# Designing an antibody Fv against a HicB-like antitoxin

The target is a bacterial HicB-like antitoxin domain-containing protein.

Target sequence: MREVIIYHGEDSYWIAECPSLPGCISQGKTKEEAIQNAKEAISCYIHALEEDHLSVPSERFDAMVVAV

Starting heavy (HC) and light (LC) chains, each numbered sequentially: VH: QVQLVQSGAEVKKPGSSVKVSCKASGGSFSTPYRSWVRQAPGQGLEWMGGIFILLDQTNYAQKFQGRVTITADESSAYMELSSLRSEDTAVYYCATPDFARGILAYAYWGQGTLVTVSS VL: DIQMTQSPSTLSASVGDRVTITCRASQNINNYLAWYQQKPGKAPNLLIYKASNLHTGVPSRFSGSGSGTEFTLTISSLQPDDLATYYCQQSKDLSTFGQGTKVEVK

The two are predicted to dock like this:
């Protein structure tokens, strides 16, 4: 299971970003759409790595949000 | 829309090397994977290899292992083919899937780069 | 390597004909198969991905079917714009293309 960061983008779009898979970014008109698109993008990214016999990056569980 | 724009045509002598660039622009999506496909005159499409740009991880077709090097920077991918022979005369394409839309097949293609190898 | 064999290599057809192109894989590739159209002097265009999914903007007269080792691309009623070379591609293990099928006017 991979963490996804959801935030509001331009023109009322939501952006979903998977930090453990560099460059795996999706968007949607709603949070729910962005999350669903992220699931598909993550699946494609991982499959393409496996198809090329490359290592799949590990999941990160040490992420924190801090006030600065 | 993602656009892939490749460097211009090249004329090379046998035994030399060629490096073709592929710049991605447009769209709000990331294109984290880039592949290279070539086509000799009158022939079919031939997959050469690909790169996960931000992971800097590559894999190559066995036929080209040892002669091809694929690299990338923030916006561009590069394919270098060494020890050129006349049979390497071909159009070289870069292409990418659309992971953001769940499409593993190559949804976007560059315009192609003709490399001519002649003595 | 997974070999992809297309048949026929060349196909002559008239406008309005139903056209069927077959692609055979040397081993099971599940549904990791795509179809492309290429016109002379141009880059390939994606038609079908995952064996049967029509790519956005592709006319509905194109369809794909099959799984495992046998796949077909069908054009229900050939149009002048469809005169091209068609390629299948597997992405189950690295990637390989079929040798192509050229569709010509009879």
């Amino acid at each position: 299971m991979r963490e996804v960061i959801i935030y509001h983008g331009e023109d009322s779009y939501w952006i979903a970003e998977c930090p453990s898979l560099p460059g795996c970014i999706s968007q949607g008109k709603t949070k729910e759409e962005a999350i669903q698109n992220a699931k598909e993008a993550i699946s494609c990214y991982i499959h393409a790595l496996e198809e090329d016999h490359l290592s799949v990056p590990s999941e990160r569980f040490d992420a924190m949000v801090v006030a600065v | 829309q993602v656009q892939l724009v490749q460097s211009g045509a090249e004329v090379k002598k046998p035994g030399s090397s060629v490096k073709v660039s592929c710049k991605a622009s447009g769209g709000s999506f990331s294109t984290p994977y880039r592949s290279w496909v070539r086509q000799a005159p009158g022939q079919g499409l031939e997959w050469m290899g690909g790169i996960f740009i931000l992971l800097d991880q590559t894999n190559y077709a066995q036929k080209f292992q040892g002669r091809v090097t694929i690299t990338a920077d923030e916006s561009s991918a590069y394919m270098e083919l060494s020890s050129l022979r006349s049979e390497d005369t071909a159009v070289y394409y870069c292409a990418t899937p659309d992971f953001a839309r769940g499409i593993l097949a190559y949804a976007y293609w560059g315009q192609g780069t003709l490399v001519t190898v002649s003595s | 390597d997974i070999q992809m064999t297309q048949s026929p290599s060349t196909l002559s057809a008239s406008v309005g004909d139903r056209v069927t192109i077959t692609c055979r894989a040397s081993q099971n590739i599940n549904n990791y198969l795509a179809w492309y159209q290429q016109k002379p002097g141009k880059a390939p265009n994606l038609l079908i991905y995952k064996a049967s999914n029509l790519h956005t903007g592709v006319p509905s007269r194109f369809s794909g079917s099959g799984s495992g080792t046998e796949f077909t691309l069908t054009i229900s009623s050939l149009q002048p714009d469809d005169l091209a070379t068609y390629y299948c591609q597997q992405s189950k293990d690295l990637s390989t293309f079929g040798q192509g099928t050229k569709v010509e006017v009879k």

All structures and binding effects here are computed rather than measured, and may be mistaken.

## HC F29V, HC Y33W and LC Y32K

HC F29 grazes the target's Q27, HC Y33 hydrogen-bonds to its D52, and LC Y32 rests against its H47. The way I see it, this variant is a predicted loss for binding. It cannot be placed reliably on the target, so the culprit is unclear.

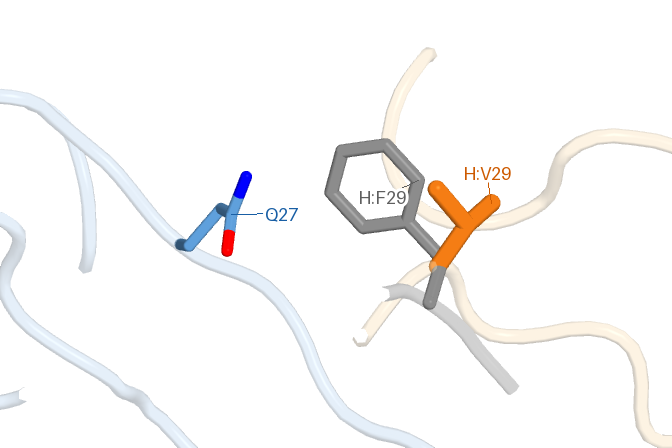
HC F29V near the target's Q27, with the old side chain gray, the new one orange and target residues blue. Only one of the repeated predictions is pictured each time, with dashes for its possible hydrogen bonds; the text follows the consensus of the predictions, so the two can differ.

## HC F99W, HC A100F and LC S91N

HC F99 lies against the target's C44, Y45 and A48. HC A100 skims I25, S26, N37 and A41, while LC S91 brushes H47 and E51. With these replacements, the binder is predicted to hold the target far more loosely. No dependable pose emerges; enlarging two neighbors in CDR-H3 may crowd the target's helix.

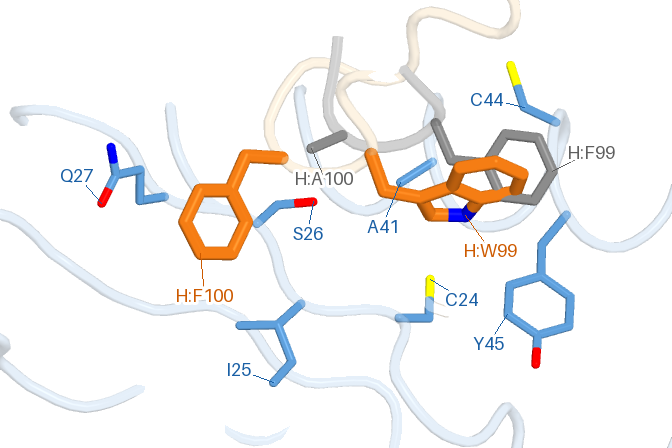
HC F99W and A100F with target residues including I25, A41, C44 and Y45.

## HC F52A, HC G102L and LC K92N

HC F52 covers the target's Y45, A48, L49 and L54. HC G102 only just reaches E40 and C44, as LC K92 does E51. Against the incumbent, still the starting design, this variant loses on predicted affinity. Its placement is uncertain, but alanine would leave much of that hydrophobic patch uncovered.

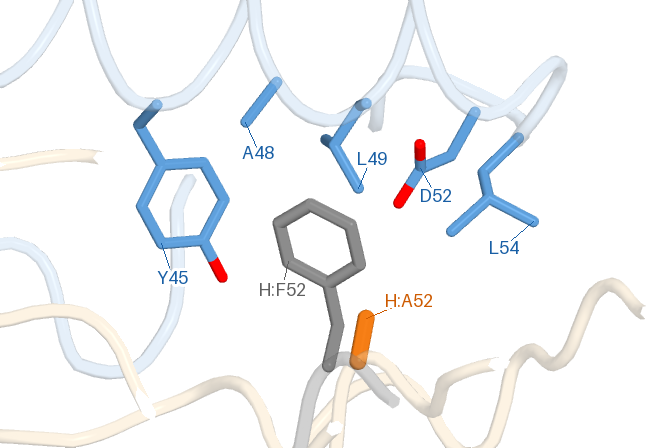
HC F52A with the target's Y45, A48, L49, D52 and L54.

## HC F29Y, HC Y33E and HC L55W

Besides revisiting HC F29 and Y33, by the target's Q27 and D52, this variant changes HC L55, which nestles among the target's P22, Y45, L49 and P57. The modelled interface is much less stable, with no trustworthy pose. Glutamate could repel D52, and tryptophan may be too large for leucine's niche.

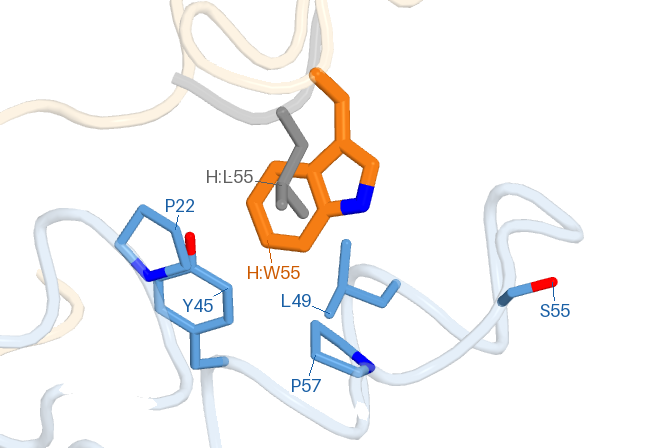
HC L55W with target residues including P22, Y45, L49 and P57.

## HC F52I, HC G102L and HC L104V

HC F52 on the hydrophobic patch and the lightly engaged HC G102 change again, joined by HC L104, which leans on the target's C44 and H47. The model says these replacements greatly weaken the interface. No convincing pose results. G102L has now accompanied both F52 replacements, so their effects cannot be separated.

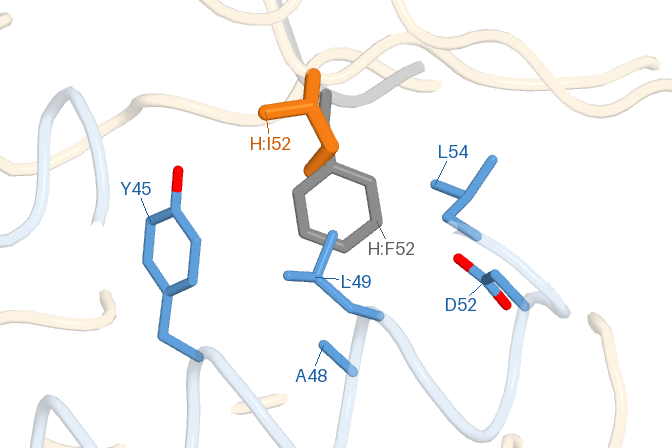
HC F52I with the target's Y45, A48, L49, D52 and L54.

## HC S28P, LC S91H and LC L94S

HC S28 hydrogen-bonds to the target's Q27, and LC S91 brushes H47 and E51. LC L94 touches D52 and makes a backbone-to-backbone hydrogen bond with E51. As I read the prediction, this is a non-event for binding, and the incumbent stays.

The new residues make only glancing contacts, while HC N59 trades its hydrogen bond to the backbone of target D52 for one to the side chain. The lost contacts seem dispensable or compensated.

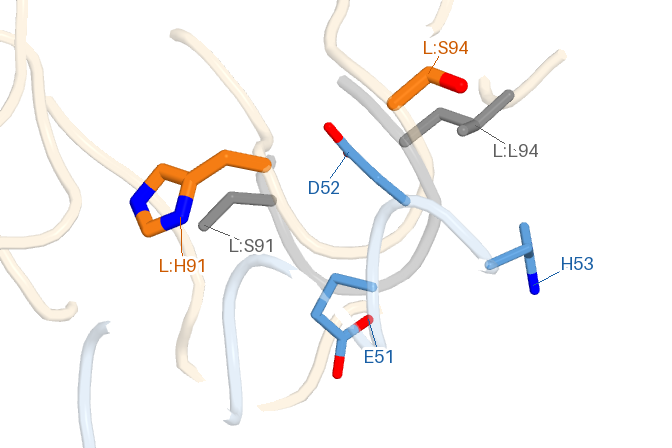
LC L94S and S91H with the target's E51, D52 and H53.

## HC F29I, HC L54Q and LC K92H

HC F29 and LC K92 sit at the fringe, grazing the target's Q27 and E51 respectively, and HC L54 rests on its P22. Once this variant is in place, the binder is predicted to bind more tightly. It becomes the incumbent.

HC I29 has no persistent target contact, HC Q54 still meets P22, and LC H92 still skims E51. These contacts do not explain the gain, and no single replacement can claim it.

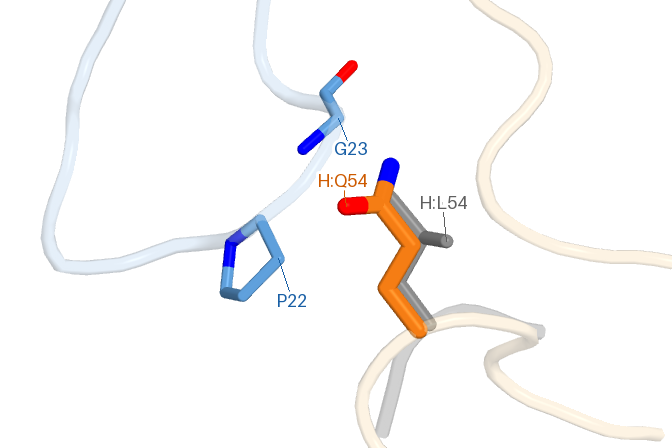
HC L54Q with the target's P22 and G23.

## HC F99Q, HC A100L and LC S91Q

HC F99 covers the target's C44, Y45 and A48, with HC A100 lightly touching the surface around I25 and A41. In the new incumbent, LC S91 hydrogen-bonds through its backbone to target H47. Against that design, the variant loses heavily on predicted affinity. Its pose is unresolved; polar glutamine is probably a poor substitute for phenylalanine on a largely nonpolar surface.

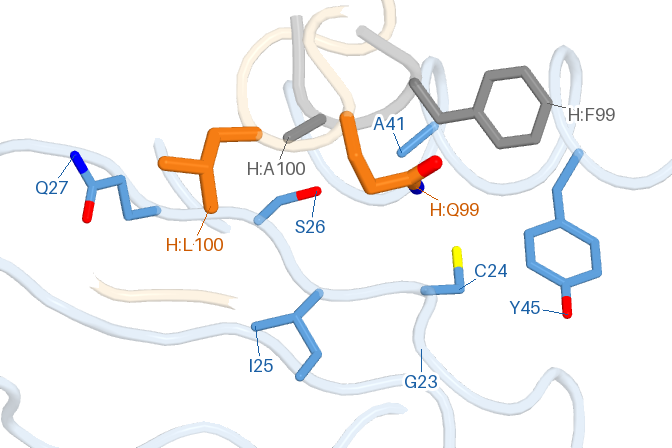
HC F99Q and A100L with target residues including I25, S26, A41 and Y45.

## HC S30P

HC S30 hydrogen-bonds to the backbone of the target's G23 and touches its I25. The modelled interface after this replacement is about as stable as before, so serine stays.

Proline keeps the I25 contact but cannot donate a hydrogen bond. Meanwhile, HC I29 settles against target I25 and Q27, and the HC A100 backbone bonds to S26, perhaps offsetting the loss.

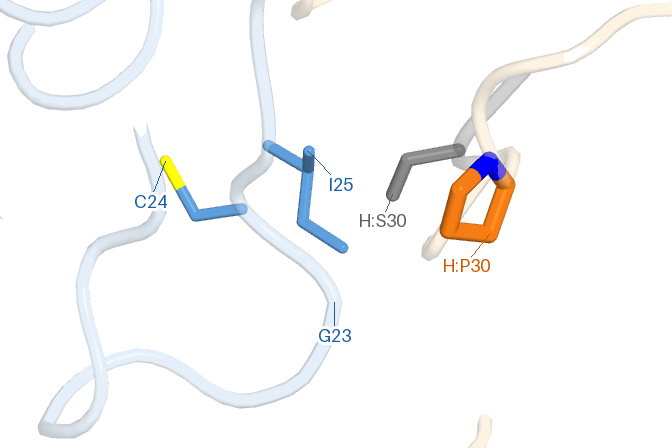
HC S30P with the target's G23, C24 and I25.

## HC L104P

In the incumbent, HC L104 leans on the target's H47. The model says proline here strengthens the interface, and it is carried forward.

HC P104 lies against target C44 instead. This lone replacement earns the credit, possibly because its ring restricts the backbone and holds CDR-H3 in a suitable shape. Valine, tried earlier in a losing combination, offers no such ring.

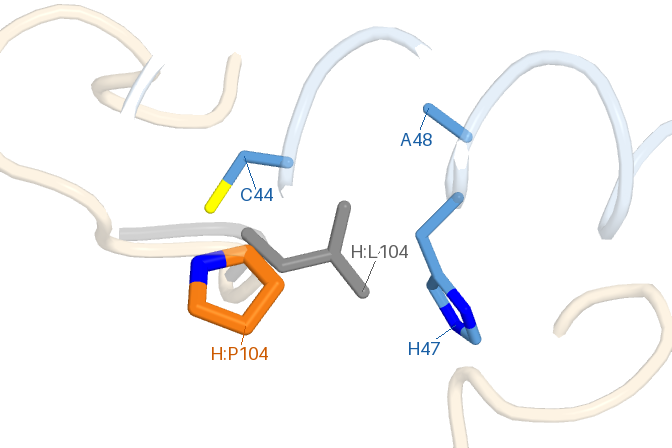
HC L104P with the target's C44, H47 and A48.

## HC S28R, LC Y32W and LC S91I

HC S28 no longer has a lasting target contact. LC Y32 rests on the target's H47, to which the LC S91 backbone hydrogen-bonds. To my eye, this variant is a predicted gain for binding, and it takes over as incumbent.

HC R28 forms a salt bridge with target E10, LC W32 offers H47 a broader ring, and LC I91 preserves the backbone bond. Charge pairing and aromatic packing could both help, though neither is isolated.

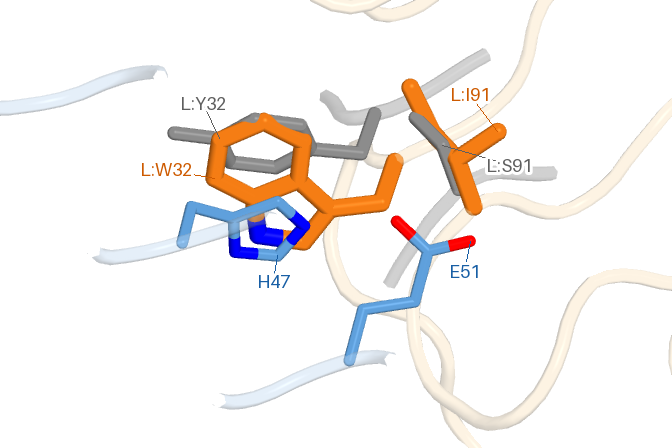
LC S91I and Y32W with the target's H47 and E51.

## LC I91L

LC I91 holds the target's H47 through its backbone. With leucine there, the binder is expected to bind about as before, and isoleucine stays. Leucine keeps the hydrogen bond and adds contact with target E51, but a nonpolar group probably gains little beside a charged one.

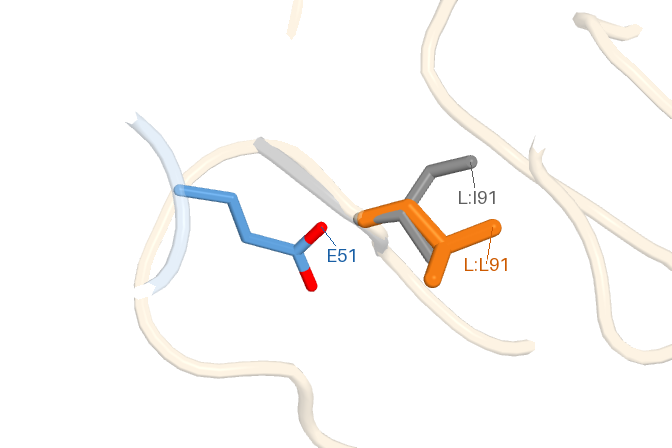
LC I91L beside the target's E51.

## HC R28H, HC F52Y and LC W32N

HC R28 pairs with the target's E10, HC F52 covers the patch around Y45 and L49, and LC W32 lies on H47. Against the incumbent, this variant loses by a wide margin on predicted affinity.

HC H28 gives up the salt bridge and merely grazes target I15 and Q27. LC N32 leaves H47 for a hydrogen bond to E51. HC Y52 keeps the patch and hydrogen-bonds to D52 and the A48 backbone, but HC Y33 and W47 lose hold of D52. The new bonds apparently cannot repay what is lost.

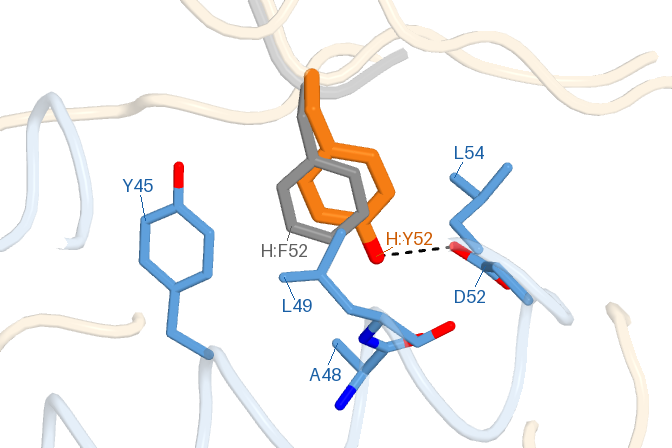
HC F52Y with the target's Y45, A48, L49, D52 and L54.

## HC F52L, LC I91F and LC L94I

HC F52 spans the target's Y45, A48, L49 and L54. The LC I91 and L94 backbones bond to target H47 and E51 respectively, and LC L94 also touches D52 and H53. The interface after these replacements is predicted to be far less stable.

Both LC positions keep their contacts, but HC L52 no longer reaches target A48 or L54. That reduced coverage is the likeliest cause, even though HC L55 picks up L49.

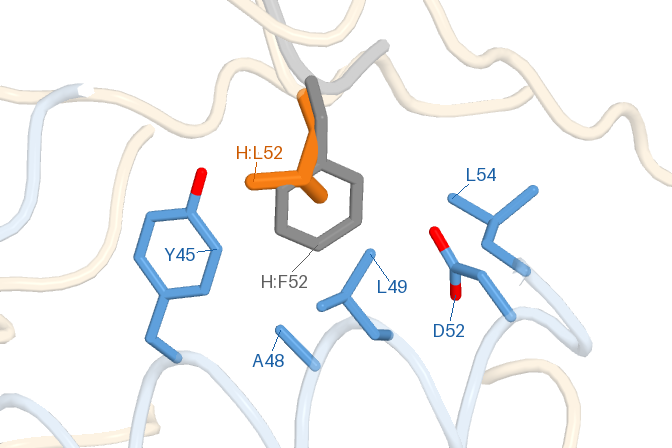
HC F52L with the target's Y45, A48, L49, D52 and L54.

## HC G50Y, HC F99I and HC I103W

HC G50 and I103 faintly touch the target's D52 and C44 respectively, while HC F99 sits on C44, Y45 and A48. The model says this variant sharply weakens the interface. No reliable pose is found; the added rings may lack room, and isoleucine cannot supply phenylalanine's flat face.

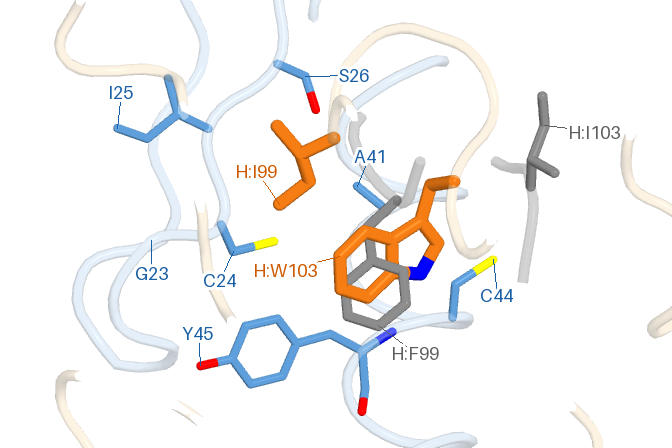
HC F99I and I103W with target residues including A41, C44 and Y45.

## The resulting design

The best design carries HC S28R, F29I, L54Q and L104P with LC Y32W, S91I and K92H. Its interface is confidently modelled, and its predicted binding is far better than the starting design's.

Final sequences: VH: QVQLVQSGAEVKKPGSSVKVSCKASGGRISTPYRSWVRQAPGQGLEWMGGIFIQLDQTNYAQKFQGRVTITADESSAYMELSSLRSEDTAVYYCATPDFARGIPAYAYWGQGTLVTVSS VL: DIQMTQSPSTLSASVGDRVTITCRASQNINNWLAWYQQKPGKAPNLLIYKASNLHTGVPSRFSGSGSGTEFTLTISSLQPDDLATYYCQQIHDLSTFGQGTKVEVK

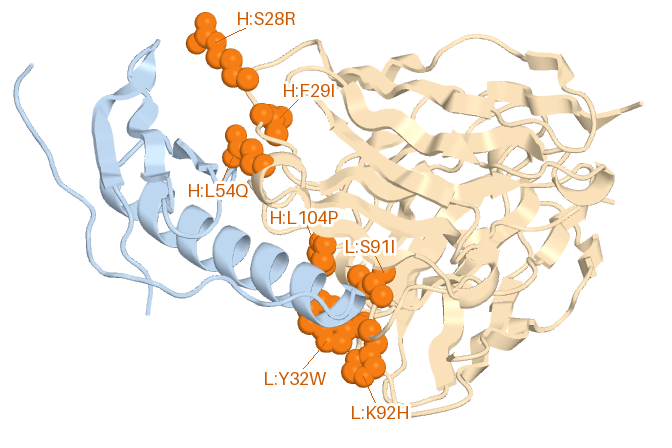
The final complex, with the target pale blue, the binder pale orange and side chains that differ from the start as orange spheres.

## What this target wants

The predictions favor nonpolar cover for the target's helical face from C44 to L49. That means phenylalanine at HC 52 and 99, proline at HC 104, and leucine at HC 55 beside target P22 and Y45. Every variant replacing either phenylalanine fares worse, though always with other changes alongside.

Around that core, they favor arginine at HC 28 for target E10, a large aromatic at LC 32 for H47, and HC Y33 and N59 as hydrogen-bond partners for D52. LC 91 bonds through its backbone and accepts isoleucine or leucine, while HC 30 tolerates serine or proline.

With the caution that these hints come from combined replacements, the predictions discourage extra bulk at HC 50, 55, 100, 102 and 103, negative charge facing target D52, and trading aromatic packing for new hydrogen bonds.